# Reading a minibinder's interface with a thioredoxin domain

The target is a thioredoxin domain-containing protein from Neoptera, possibly one domain of it: MQRLGIQTVRTSRSLLGSRLYTTAPAQEQVVPAAFKVQDHKDFDERVMNSKVPVIVDFFATWCNPCRMLTPRIETVVAEKQGKILLAKVDIDEHTDLALDYHVGSVPVLIAMKDGKVLERIVGLQDTDKLRQFVNKYAE

The starting design is an 88-residue minibinder: DPELEREFEEFFFELIRARKKVKEAAGKNPEYAEALERVVDKGYERYERLRAEKDLPDEEILRLVRRAKREFRRRIREADRRYGGRSQ

Co-folded model of the target and the binder:
């Protein structure tokens, strides 16, 4: 039985020998290092106090470019296997955060580390640009 | 056009601040929150339509954004006047 939480393609081992028949695993896959911010305390703990850099994705459900950007940045961040995280912030759910960070359009990506803004990029970006952006800050 | 971009950003911030009012009112004055939400939803629709406009000159879009902002402010004031004093 597959563990749900997350979805990747590591299930191919379900085939297997020494692990007997319970799941497996879906194994320790590339764990999505992405999460949706639930409230202000969640942002403080998981972004401001993060031990690794965090990309903050400000989005809205009505925003068509956001629907294209978010899967791309999720993929790129997952490639880093926890060396950088992705915090997704719905601006309609978290208006205070959007105002505090001067988010004047969507989508916006902000790279943060040690509670400080390092860089922001505005608008839809292709995956190669996102890799450049993420690689700059992924340790 | 920097002036046009500034007008859009100001409208966006006004919409976000109004969404914040909806959330603050929802537990205390649901009728007010619902009235504000309708105004805010329409404002976002107008904002997005104008942002997506490709066939008009920037000067015309600027005029339309300014009109949309005035209309939004007016409808917020109407909601405030009609329902805003019923917070308890």
């Amino acid at each position: 039985m597959q563990r749900l939480g997350i979805q990747t393609v590591r299930t191919s081992r379900s085939l297997l020998g020494s692990r007997l028949y319970t799941t497996a695993p879906a194994q320790e896959q590339v764990v999505p290092a992405a999460f949706k911010v639930q409230d202000h305390k969640d942002f403080d703990e998981r972004v401001m106090n993060s031990k690794v850099p965090v990309i903050v994705d400000f989005f809205a459900t009505w925003c068509n470019p956001c629907r294209m950007l978010t899967p791309r940045i999720e993929t790129v961040v997952a490639e880093k296997q926890g060396k950088i995280l992705l915090a997704k912030v719905d601006i309609d759910e978290h208006t205070d955060l959007a105002l505090d960070y001067h988010v004047g359009s969507v989508p916006v990506l902000i790279a943060m580390k040690d509670g400080k803004v390092l860089e922001r990029i505005v608008g839809l970006q292709d995956t190669d640009k996102l890799r450049q952006f993420v690689n700059k800050y992924a340790e | 056009d920097p002036e046009l971009e500034r007008e859009f950003e100001e409208f966006f911030f006004e919409l976000i601040r109004a969404r914040k009012k909806v959330k603050e009112a929802a537990g205390k004055n649901p009728e007010y929150a619902e009235a504000l939400e309708r105004v805010v939803d329409k404002g976002y629709e107008r904002y997005e339509r104008l942002r997506a406009e490709k066939d008009l000159p920037d000067e015309e879009i600027l005029r339309l954004v300014r009109r949309a902002k005035r209309e939004f402010r007016r409808r917020i004031r109407e909601a405030d006047r009609r329902y805003g004093g019923r917070s308890q």

The site combines target loops, carrying W62, I91, D92 and H102 through V106, with a helix bearing T95, D96, A98 and L99. The binder's first helix lays F12, F13 and I16 on this surface, while its R19 and K20 form salt bridges with target D92 and D96. From the second helix, binder Y44 rests against target W62.

Every structure and outcome here reflects a computational prediction of the interface, and none comes from an experiment. Each design mutates the current lead, initially the starting binder, and is compared with it.

## R to H at position 19

What happens when histidine replaces this first-helix arginine?

Result: A predicted loss. H19 packs against and hydrogen-bonds with target W62 and D92, but gives up arginine's salt bridge to D92 and its contact with T95. Binder F12, F13 and R17 also lose contacts, suggesting that the shorter side chain seats the helix less well.

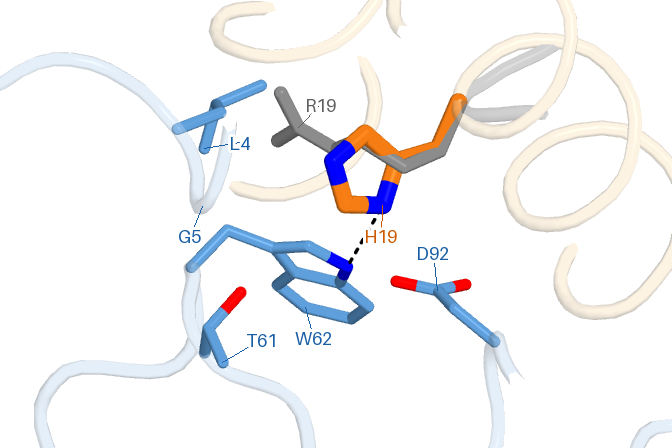
R to H at position 19 near target W62 and D92, with the old binder overlaid on the new pose (old side chain gray, new orange, target blue). Each close-up shows one of several predicted models, with close polar atoms joined by dashes; the discussion ignores those that don't recur across predictions.

## I to H at position 16, K to Y at position 20

How do two rings fare a turn apart on the first helix?

Result: The modelled interface deteriorates sharply, and no reliable pose emerges. Previously I16 touched target I91, T95 and L99, while K20 paired with D96. Either mutation could be responsible.

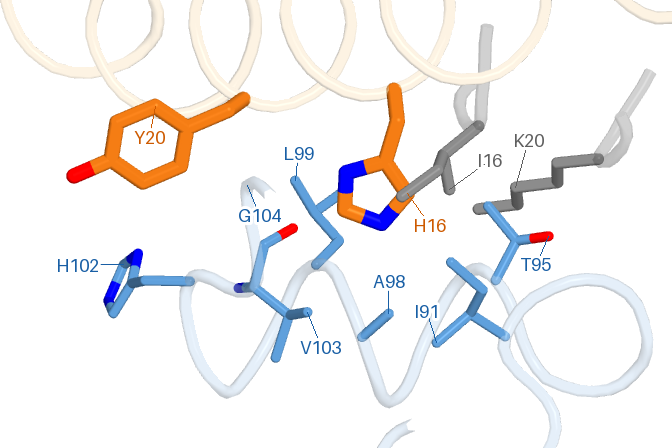
I to H at position 16 and K to Y at position 20, with target I91, T95 and L99.

## Y to F at position 44

Does the hydroxyl of this second-helix tyrosine matter?

Result: Predicted binding is essentially unchanged, and Y44 stays. Both rings lie against target W62, so the ring appears to do the work in this setting.

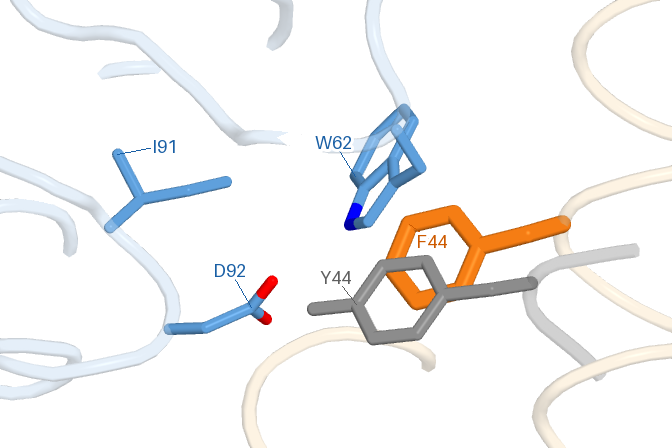
Y to F at position 44, with target W62, I91 and D92.

## K to W at position 20

What if this lysine alone becomes tryptophan?

Result: Predicted binding is reduced, and the binder's placement becomes uncertain. Lysine lay against target T95 and paired with D96, a salt bridge that neutral tryptophan cannot make.

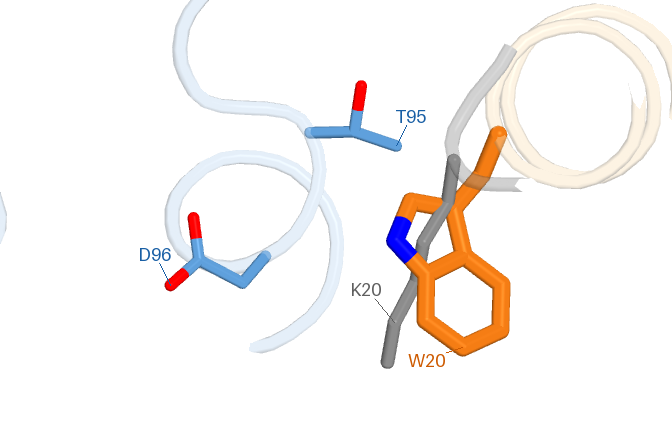
K to W at position 20, beside target T95 and D96.

## Y to W at position 47

What does tryptophan do in place of this second-helix tyrosine?

Result: A large predicted gain, making this the current lead. Y47 only grazed target G104 and S105, whereas W47 settles against S105, and binder E48 gains a hydrogen bond to the backbone of target N64. The larger ring probably reaches the loop more easily.

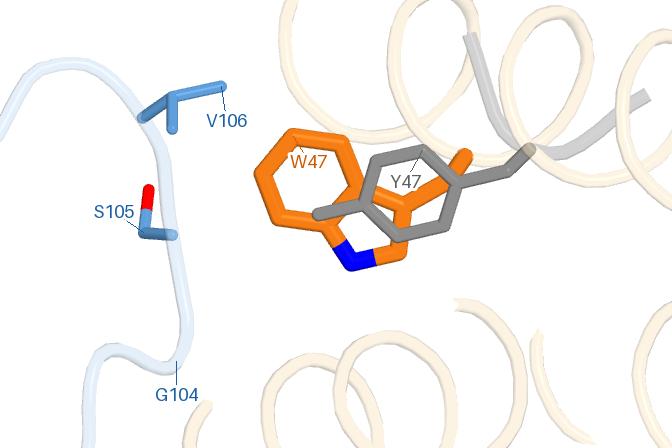
Y to W at position 47, with target G104, S105 and V106.

## F to N at position 13

With W47 in place, how does a small amide compare with this first-helix ring?

Result: Predicted binding is greatly reduced. F13 covered target L99, H102, V103 and G104, while N13 merely brushes G104, and binder F12 and R19 lose packing too. Asparagine seems too small and polar for this patch.

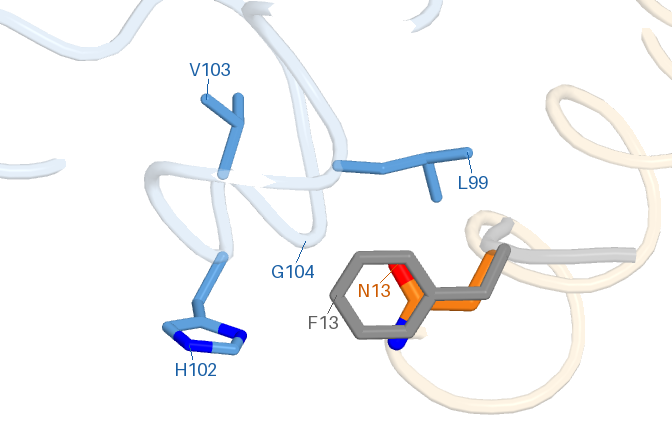
F to N at position 13, with target L99 and H102 through G104.

## F to I at position 12, Y to M at position 44

What follows when each helix trades a ring for a nonaromatic side chain?

Result: A large predicted loss, with no dependable pose. F12 had spanned target W62, I91 and V103 through V106; in the current lead, Y44 touches W62 and hydrogen-bonds to D92. Flat rings may suit this surface, but the mutations cannot be judged separately.

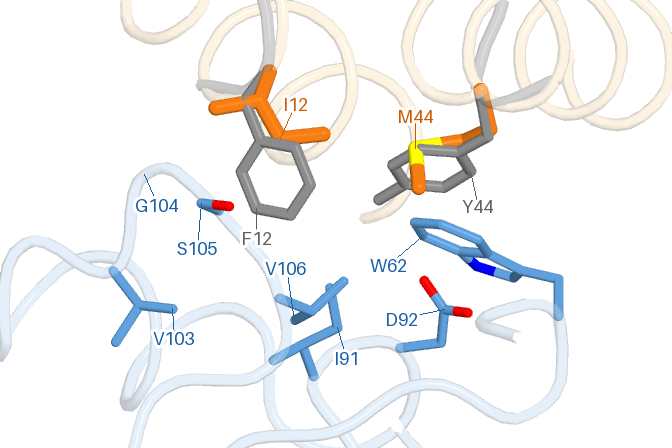
F to I at position 12 and Y to M at position 44, overlaid on the earlier pose near target W62, I91 and D92.

## I to D at position 16, E to W at position 48

Suppose the first helix gains an acid and the second swaps one for tryptophan: what changes?

Result: The modelled interface deteriorates greatly, leaving the binder without a clear position. I16 had packed against target T95 and L99, and E48 had bonded to the N64 backbone. Burying aspartate is plausibly costly, though W48 may contribute.

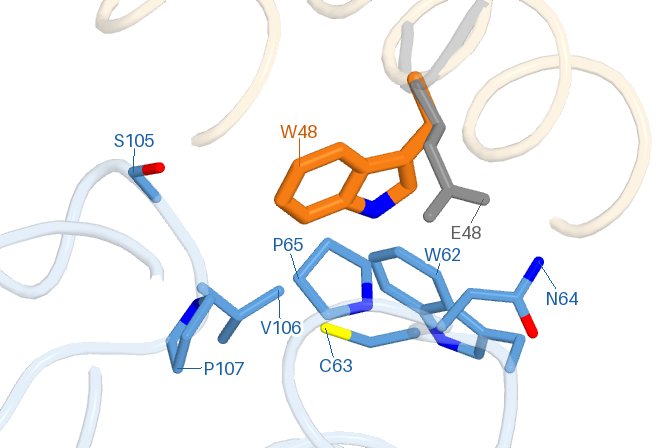
E to W at position 48, overlaid on the earlier pose near target W62, N64 and P65.

## I to R at position 16

How about a positive charge at position 16, on its own?

Result: A large predicted loss. No trustworthy pose replaces isoleucine's fit against target T95 and L99. Together with the histidine and aspartate designs, this suggests a preference for a compact nonpolar side chain.

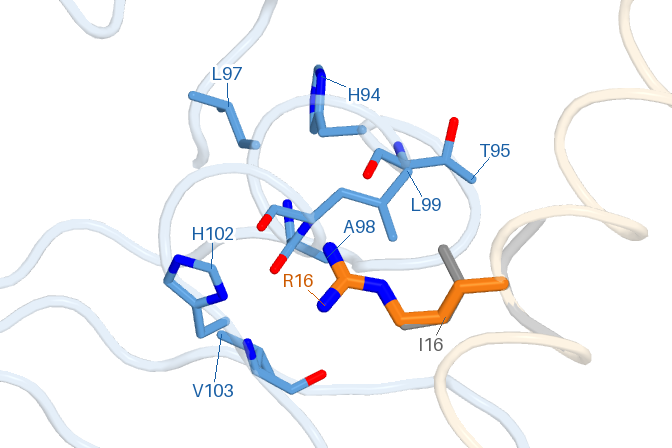
I to R at position 16, overlaid on the earlier pose near target T95, A98 and L99.

## F to Y at position 12, E to A at position 48

What comes of adding a hydroxyl at one position and trimming the other?

Result: Predicted binding is sharply reduced, and the pose shifts. Y12 keeps target W62 and I91 and hydrogen-bonds to D92, but leaves V103 through V106. A48 drops the bond to target N64, and binder R19 loses its salt bridge, although E9 and F13 find new contacts. The hydroxyl may draw the ring toward D92, but its effect is not isolated.

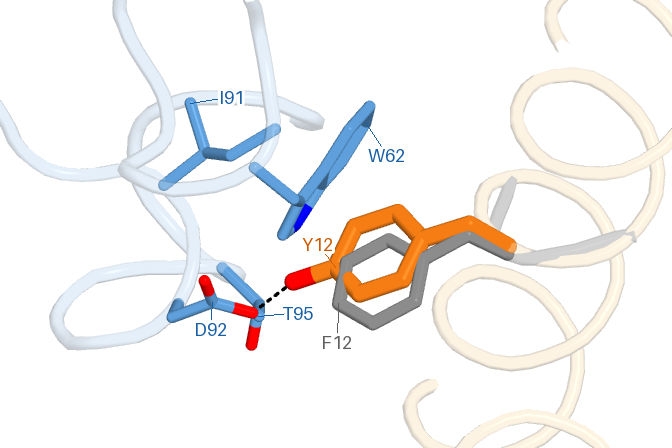
F to Y at position 12 near target W62, I91 and D92, with the old binder overlaid on the new pose.

## R to Y at position 19

How does tyrosine compare with arginine here?

Result: A large predicted loss, with the pose unresolved. R19 had packed against target D92 and T95 and formed a salt bridge with D92. As with histidine, a ring seems a poor substitute for a long, positive side chain.

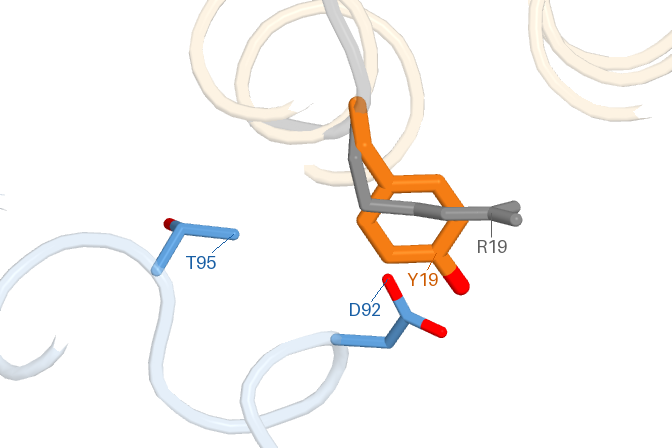
R to Y at position 19, overlaid on the earlier pose beside target D92 and T95.

## K to H at position 20

What does histidine do in this lysine's place?

Result: The modelled interface deteriorates. H20 hydrogen-bonds to target T95 and binder I16 gains contact with I91, but the D96 salt bridge disappears. The charge pair is probably worth more.

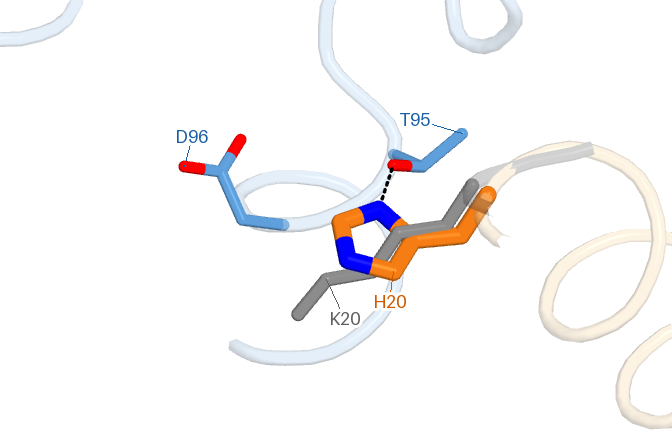
K to H at position 20, with target T95 and D96.

## E to D at position 9, K to R at position 20

What if two first-helix residues change shape but keep their charges?

Result: Predicted binding is reduced. R20 preserves the salt bridge to target D96 without lysine's packing on T95, and D9 scarcely reaches G104, which E9 lay against. Either lost contact could matter.

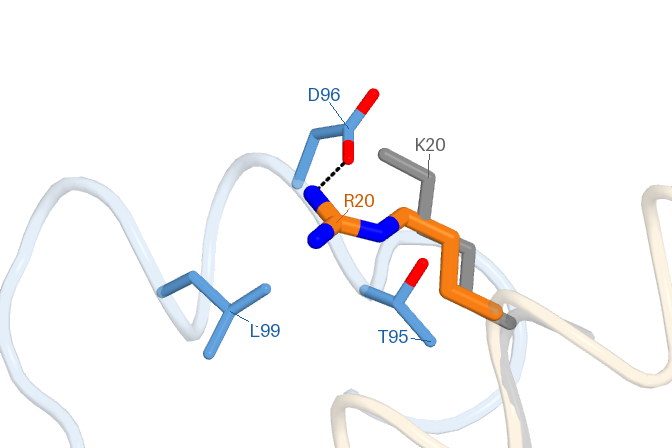
K to R at position 20, with target T95, D96 and L99.

## F to I at position 13, E to A at position 31

How does isoleucine on the first helix fare alongside alanine on the second?

Result: The modelled interface improves, and both mutations enter the current lead. I13 retains target H102 and G104 but not L99 or V103, while binder I16 gains A98. Position 31 has no stable target contact before or after. A smaller nonpolar residue may let the helix settle, though neither mutation can claim the gain alone.

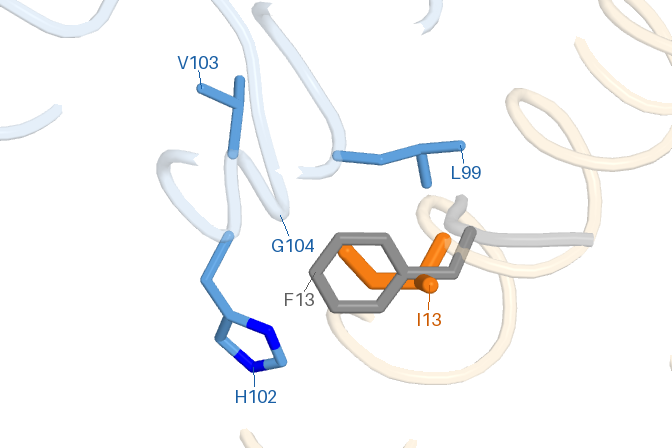
F to I at position 13, with target L99 and H102 through G104.

## K to N at position 23

What happens with a shorter, neutral residue farther along the first helix?

Result: Predicted binding is improved, and N23 joins the current lead. Its hydrogen bond goes to the backbone of target D92, where lysine's went to that of E93. Binder Y44 also picks up a hydrogen bond to D92, hinting at a closer fit around that loop.

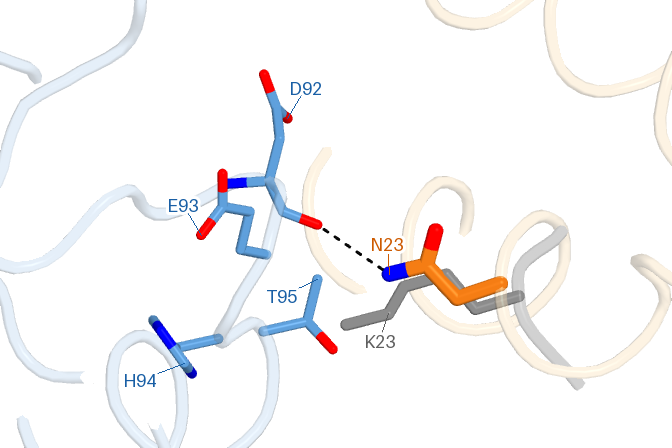
K to N at position 23, with target D92 through T95.

## E to R at position 48

Does reversing this second-helix charge matter?

Result: Predicted binding is about the same, so E48 stays. In the current lead glutamate rests against target W62, and arginine does likewise, suggesting that charge matters little here.

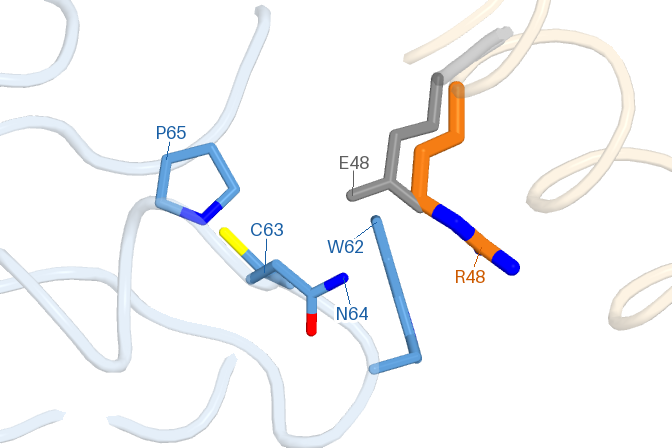
E to R at position 48, with target W62 through P65.

## What this target wants from a binder

The best design overall carries F to I at position 13, K to N at position 23, E to A at position 31 and Y to W at position 47. Its interface is confidently modelled and represents a large predicted gain over the start.

Its sequence is: DPELEREFEEFFIELIRARKKVNEAAGKNPAYAEALERVVDKGYERWERLRAEKDLPDEEILRLVRRAKREFRRRIREADRRYGGRSQ

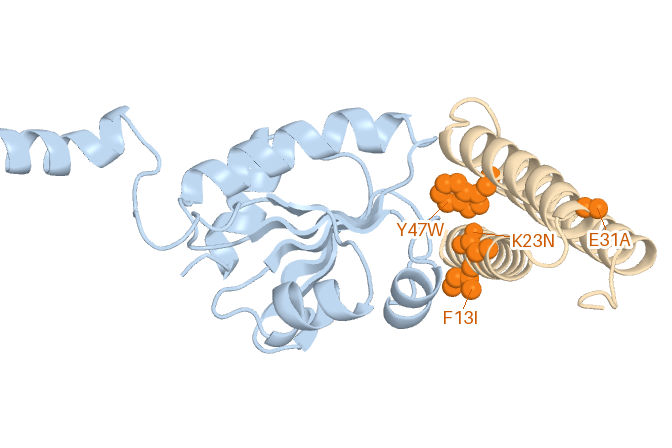
The final complex, with the target pale blue, the binder pale orange and side chains that differ from the start as orange spheres.

The predictions favor a nonpolar core on the binder's first helix: phenylalanine at 12 spanning target W62, I91 and V103 through V106, a hydrophobic residue at 13 beside H102, and isoleucine at 16 against T95, A98 and L99. Toward the target's acids, they favor lysine at 20 paired with D96, asparagine at 23 bonded to the D92 backbone, and arginine at 19, which in the final model packs against D92 and T95 without its earlier salt bridge.

On the second helix, they favor an aromatic ring at 44 against target W62 and tryptophan at 47 against S105, while 48 accepts either glutamate or arginine. They disfavor polar or charged replacements in the core and rings at 19 or 20, even when these bring new hydrogen bonds.